The starting design was a 73-residue minibinder against the chaperone protein DnaJ from asterids. What is described here as a structure or an effect on binding was predicted by computation, not measured.

Target sequence: MGVDYYKILQVDRSAKDDDLKKAYRKLAMKWHPDKNPNNKKEAEAKFKQISEAYDVLSDPQRGRFMISSARKV

Starting design: SIREMLREAARSSPRGPRYPRYGRVFLLVGDPDFTREDRFSLGIASLRLIRAEDGPSPAMDRLIRVLEEARAQ

The binder lay against a largely helical face of the target. Its second helix met target K21, Y24, Y54 and D55, the following loop covered target R25, and its third helix ran along target M29, H32 and F47. Each mutant was made from, and compared with, the best design so far, called the baseline.

## Y19N and S41L

Binder Y19 had hydrogen-bonded to target R62, and binder S41 to target H32, and both had packed against their partners. When Y19N and S41L were introduced, predicted binding declined. The mutant could not be placed reliably on the target. Leucine lacks serine's hydroxyl and asparagine lacks tyrosine's ring, so either change may have been responsible.

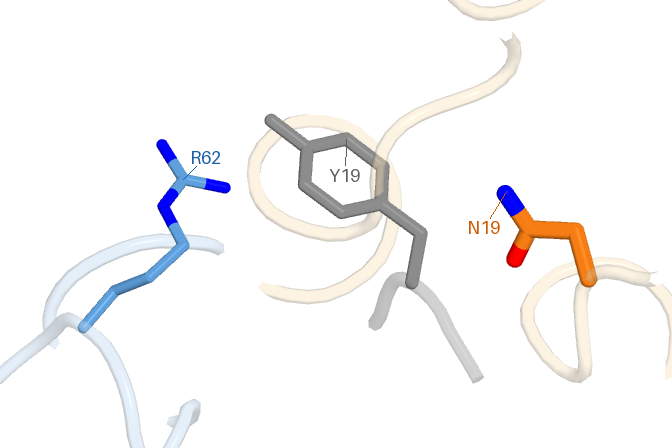
Y19N near target R62, overlaid on the baseline pose, with the old side chain gray, the new one orange and target residues blue. Only one of the repeated predictions is pictured each time, with dashes for its possible hydrogen bonds; the description keeps to bonds found in a majority of the models.

## R24Q and L28K

Binder R24 had lain against target Y24, S51, Y54 and D55, forming a salt bridge with D55, while binder L28 touched target Y24. With R24Q and L28K introduced, computed affinity held about steady. The pose shifted: Q24 hydrogen-bonded to target D55, and K28 still packed on target Y24. Binder Y19 left target R62, but a new salt bridge from binder E53 to target K48 may have helped offset the losses.

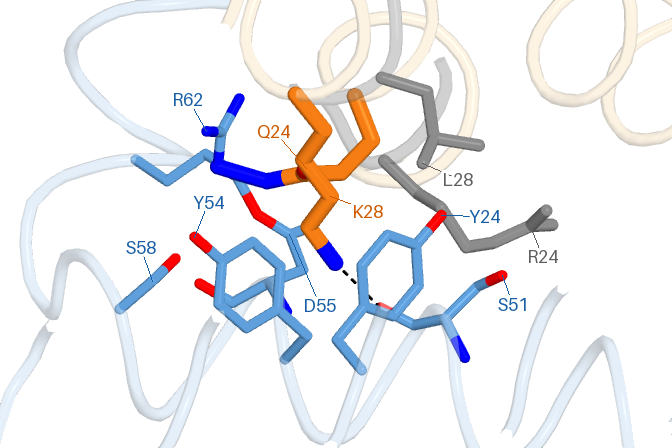
R24Q and L28K near target Y24, Y54 and D55, with the old binder overlaid on the new pose.

## R24K and L42M

R24K changed the binder's partner for target D55, and L42M replaced a leucine resting on target A28, M29 and H32. The pair was predicted to be unfavorable. No dependable pose emerged. Lysine keeps the charge but lacks arginine's flat guanidinium group, and methionine is more flexible than leucine, but their effects could not be separated.

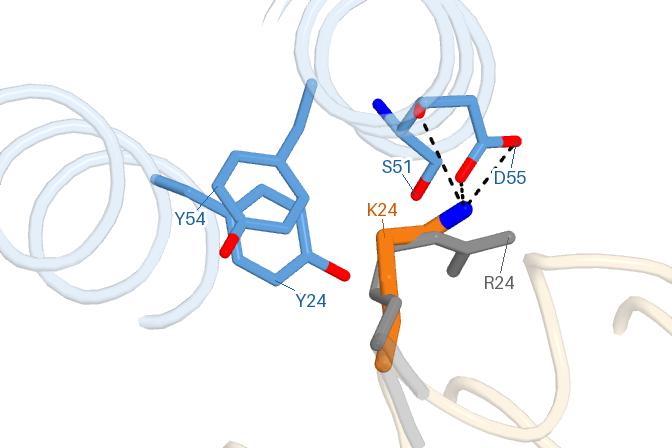
R24K among target Y24, S51, Y54 and D55.

## D33Y and D38W

Binder D33 had formed a salt bridge with target R25, and binder D38 had formed one with target K35 while touching M29. When D33Y and D38W were introduced, modelled binding stayed about level. Y33 packed on target R25, and W38 spread over target M29, H32 and K35. The added packing may have balanced the lost salt bridges and the loss of binder contacts with target R62 and D34.

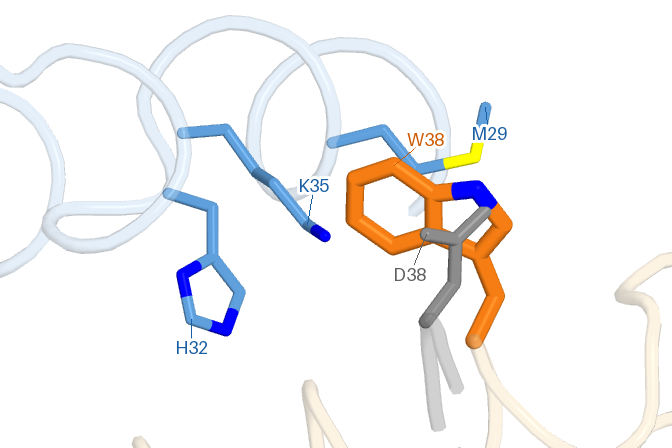
D38W beside target M29, H32 and K35.

## D38S and R71M

Binder D38 and R71 had paired with the opposite charges of target K35 and D34, respectively. With D38S and R71M introduced, predicted affinity fell. The binding mode became uncertain, possibly because both charges were removed with little extra packing surface offered in return.

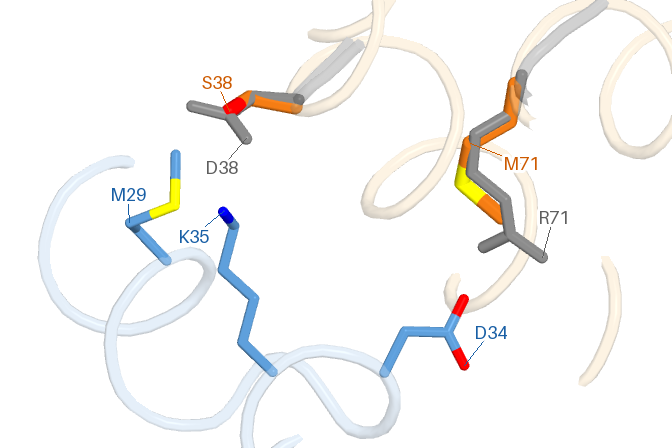
D38S and R71M near target M29, D34 and K35, overlaid on the baseline pose.

## L27M and D31Y

Binder L27 had touched target K21 and Y54, and binder D31 had made a salt bridge with target R25. Together, L27M and D31Y were computed to be favorable, and the mutant became the baseline. M27 also reached target Y24, while Y31 packed on target R25 without the charge pair. Binder Y19 lost target R62, and binder R24 packed less on target D55. Methionine's reach toward the tyrosines may have helped, although neither mutation was tested alone.

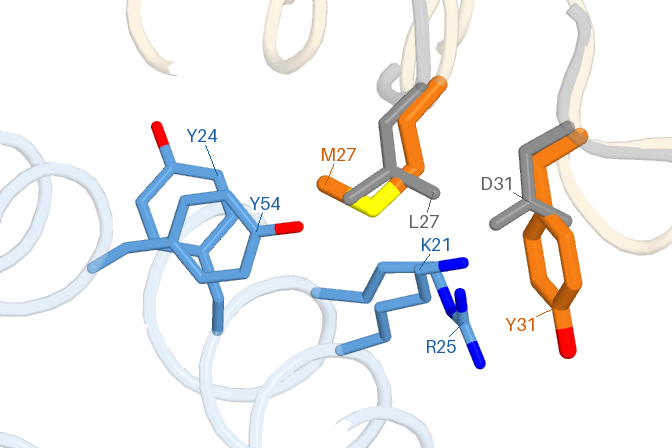
L27M and D31Y against target K21, Y24, R25 and Y54.

## L28D

Binder L28 had rested on the ring of target Y24. When L28D was introduced, predicted binding declined sharply. No reliable pose was found. A short, charged side chain probably suited this aromatic surface poorly, whereas the lysine tried earlier had a long hydrocarbon stem to lay against it.

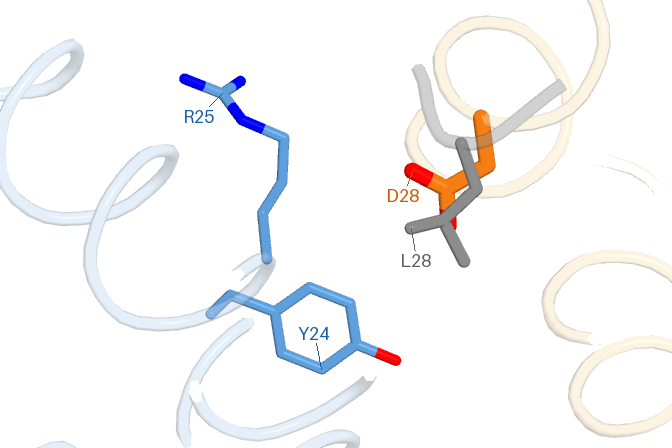
L28D near target Y24 and R25, overlaid on the baseline pose.

## P20H and D38Y

Binder P20 had packed on target D55 and D59, and binder D38 had contacted target M29 and K35. With P20H and D38Y introduced, computed affinity fell steeply. The complex could not be modelled with confidence. Since an earlier mutant had tolerated a large aromatic at position 38, losing the rigid proline was a plausible but unproven cause.

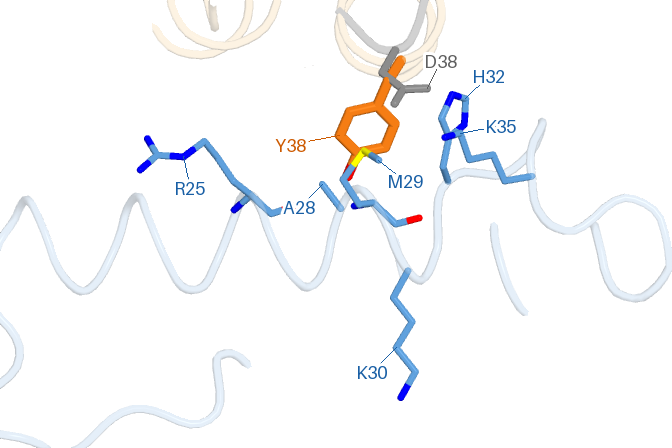
D38Y near target M29, H32 and K35, overlaid on the baseline pose.

## Y31A and F34L

In the binder's loop, Y31 had packed on target R25, and F34 on target R25 and M29. Y31A with F34L was predicted to be favorable, and both were carried forward. The smaller residues kept the same partners. Binder D33 regained its salt bridge to target R25, binder S41 a hydrogen bond to target H32, and binder R24 its packing on target D55. A less bulky loop may have let the binder settle more closely.

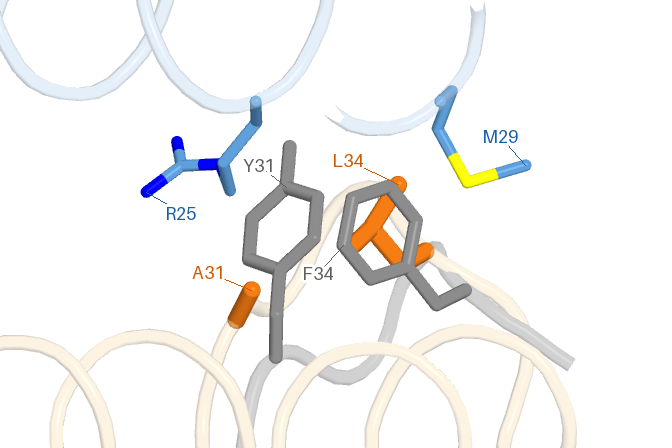
Y31A and F34L beside target R25 and M29.

## D38V

Binder D38 still touched target M29 and paired with target K35. When D38V was introduced, modelled binding weakened. Valine kept only the M29 contact, and binder A31 slipped off target R25. The likely cost was giving up the salt bridge for a side chain too short to pack on target K35 instead.

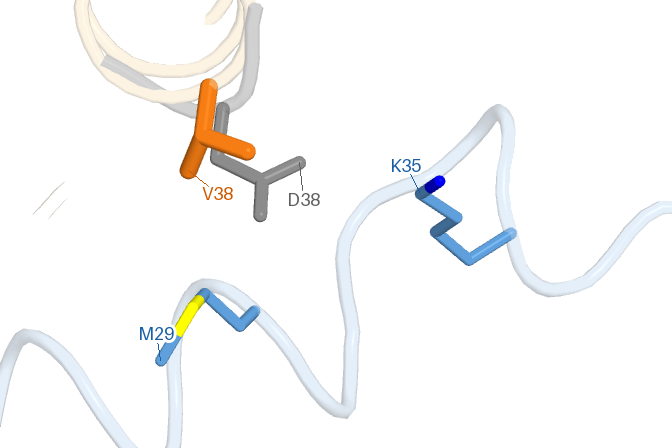
D38V near target M29 and K35.

## M27E and D33E

Binder M27 now lay against target K21, Y24, R25 and Y54, and binder D33 paired with target R25. With M27E and D33E introduced, predicted affinity fell. E27 made salt bridges to target K21 and R25 but lost target Y24, while E33 retained the bridge to R25. The new charge pairs may not have repaid the loss of nonpolar packing.

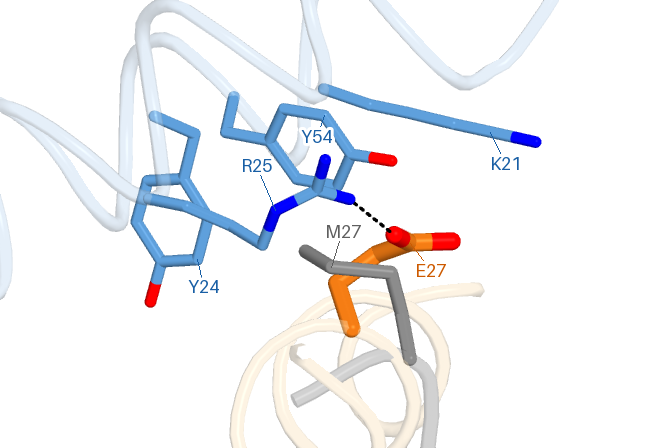
M27E among target K21, Y24, R25 and Y54.

## P20Q and D33I

Binder P20 had touched target D55, and binder D33 had packed and paired with target R25. P20Q with D33I was computed to be strongly unfavorable. Q20 hydrogen-bonded to target S58 and packed on target D59, whereas I33 only grazed target R25. Losing the salt bridge may have contributed, as may removing the proline, a change shared with the P20H mutant.

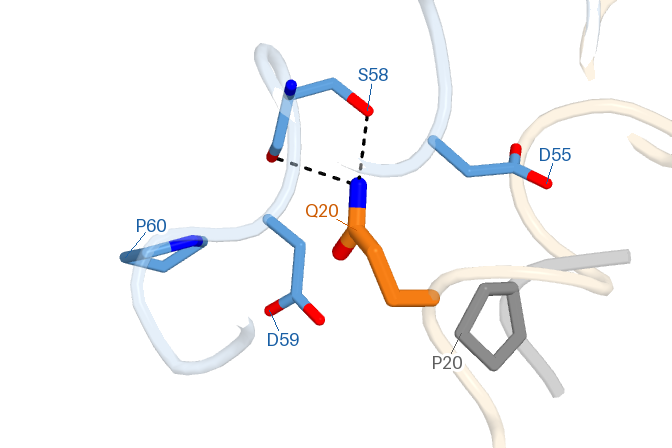
P20Q near target D55, S58, D59 and P60.

## R24Y and D33Q

Binder R24 and D33 had supplied the salt bridges to target D55 and R25, respectively. When R24Y and D33Q were introduced, predicted binding dropped markedly. The mutant had no well-defined pose. Each charge had been removed in an earlier mutant without a net penalty, so losing both at once, or fitting a rigid ring at position 24, may have been the difficulty.

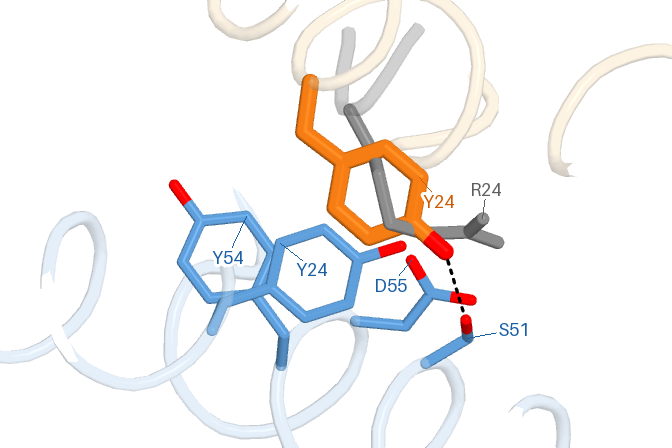
Binder R24Y near target Y24, S51, Y54 and D55.

## M27Y and D33E

Binder M27 had spanned target K21, Y24, R25 and Y54, and binder D33 had paired with R25. With M27Y and D33E introduced, computed affinity fell far below the baseline. Y27 packed on target K21 and R25 and hydrogen-bonded to R25, but it lost both target tyrosines. Because E33 kept its contacts, a poor fit of the ring at position 27 seemed the likelier cause.

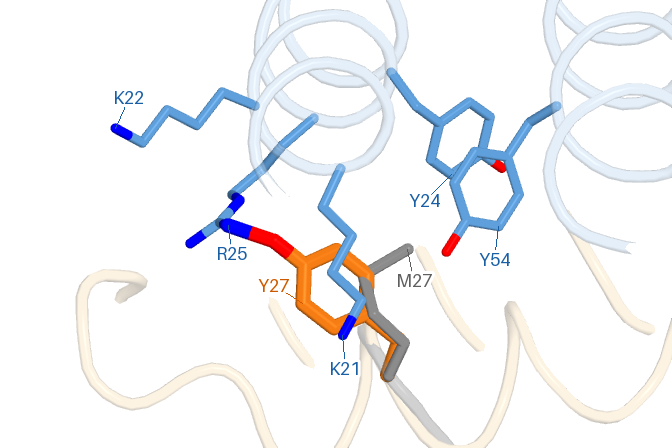
M27Y among target K21, Y24, R25 and Y54.

## M27L and T35S

M27L restored the original leucine beside the target tyrosines, and T35S changed a binder loop residue with no stable target contact. The combination was predicted to be unfavorable. L27 touched target K21, R25 and Y54 but missed Y24, and S35 stayed clear of the target. Glutamate and tyrosine had also missed target Y24, suggesting that methionine's unbranched reach mattered, though each replacement came with a second mutation.

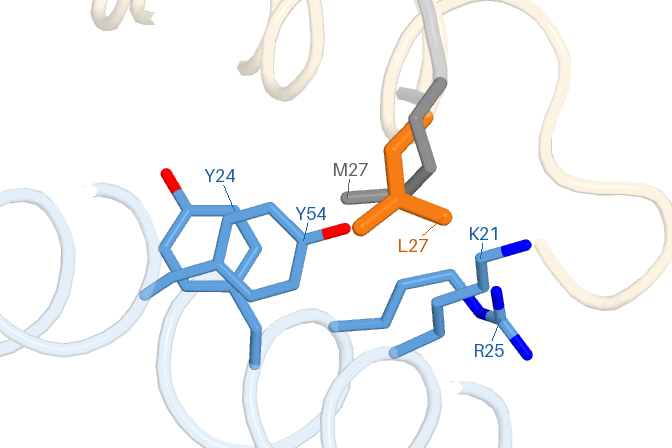
M27L among target K21, Y24, R25 and Y54.

## L28W and A31E

Binder L28 had packed on target Y24 and R25, and binder A31 on R25. When L28W and A31E were introduced, modelled binding declined sharply. W28 additionally reached target A28, and E31 formed a salt bridge with target R25. However, binder M27 lost target R25 and Y54, and binder L34 lost R25, so the larger side chains may have displaced their neighbors.

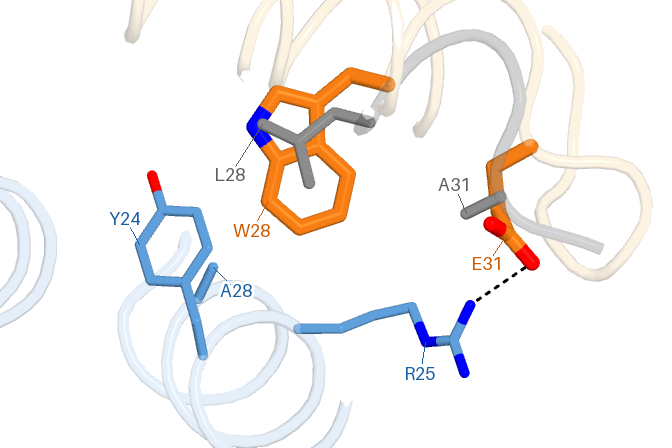
L28W and A31E against target Y24, R25 and A28.

## G23Y and V29L

Binder G23 and V29, both in the second helix, had made no lasting contact with the target. With G23Y and V29L introduced, predicted affinity rose, and the mutant became the baseline. Neither new residue engaged the target, and the only added contact was a backbone hydrogen bond between binder S41 and target H32. The contacts did not clearly explain the gain. Both replacements favor helices more than the originals and may have steadied the fold.

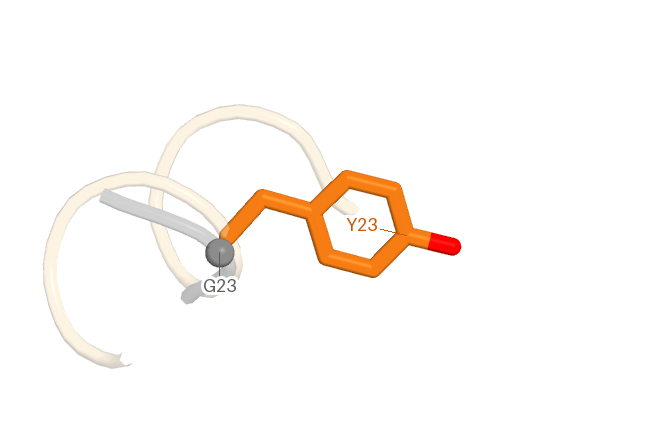
G23Y on the binder, with no target residue close enough to be drawn.

## D38W

D38W was tested alone, replacing the binder aspartate that touched target M29 and paired with target K35. It was computed to be favorable and was retained. W38 packed across target M29, H32 and K35, and binder A45 gained contact with H32, although binder S41 lost a hydrogen bond there. The broad indole ring apparently covered enough surface to outweigh the salt bridge, as valine had not.

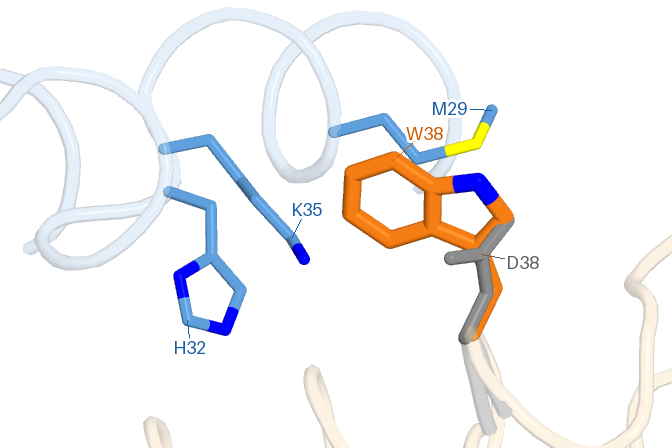
D38W against target M29, H32 and K35.

## Final design and target preferences

The best design carried G23Y, L27M, V29L, D31A, F34L and D38W. Its interface was modelled with confidence, and it was predicted to bind far better than the starting design.

Final design: SIREMLREAARSSPRGPRYPRYYRVFMLLGAPDLTREWRFSLGIASLRLIRAEDGPSPAMDRLIRVLEEARAQ

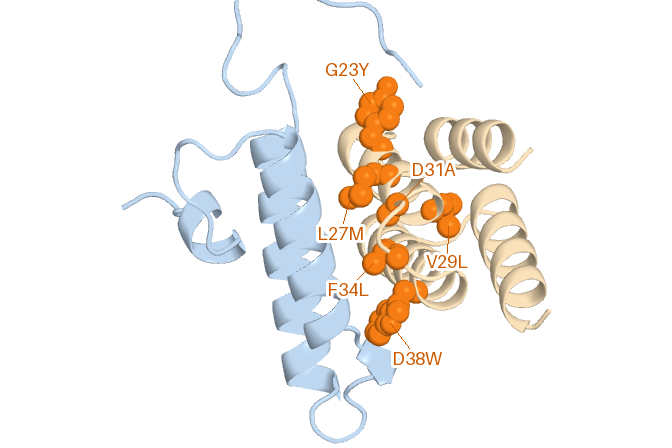
The final complex, with the target pale blue, the binder pale orange and side chains that differ from the start shown as orange spheres.

The predictions favored nonpolar packing on two patches of the target. Around target K21, Y24, R25 and Y54, they favored a flexible methionine at binder position 27 and leucine at 28. Across target M29, H32 and K35, they favored tryptophan at binder position 38. The loop between did best with alanine at 31 and leucine at 34, and the second helix with tyrosine at 23 and leucine at 29, both away from the target.

The best design also kept binder R24 paired with target D55, binder D33 with target R25, and binder P20 against target D55 and D59. In its third helix, S41 hydrogen-bonded to target H32, R48 paired with target D34, and L42, A45 and L49 covered the surface from target A28 to F47 and K48.

The predictions disfavored aspartate at binder position 28 and valine at 38. On the weaker evidence of paired mutations, they also disfavored replacing P20 or M27, placing serine at 38, and introducing aromatic rings at 24 or 28. Extra salt bridges to target K21 or R25 brought no predicted gain when packing was lost alongside them.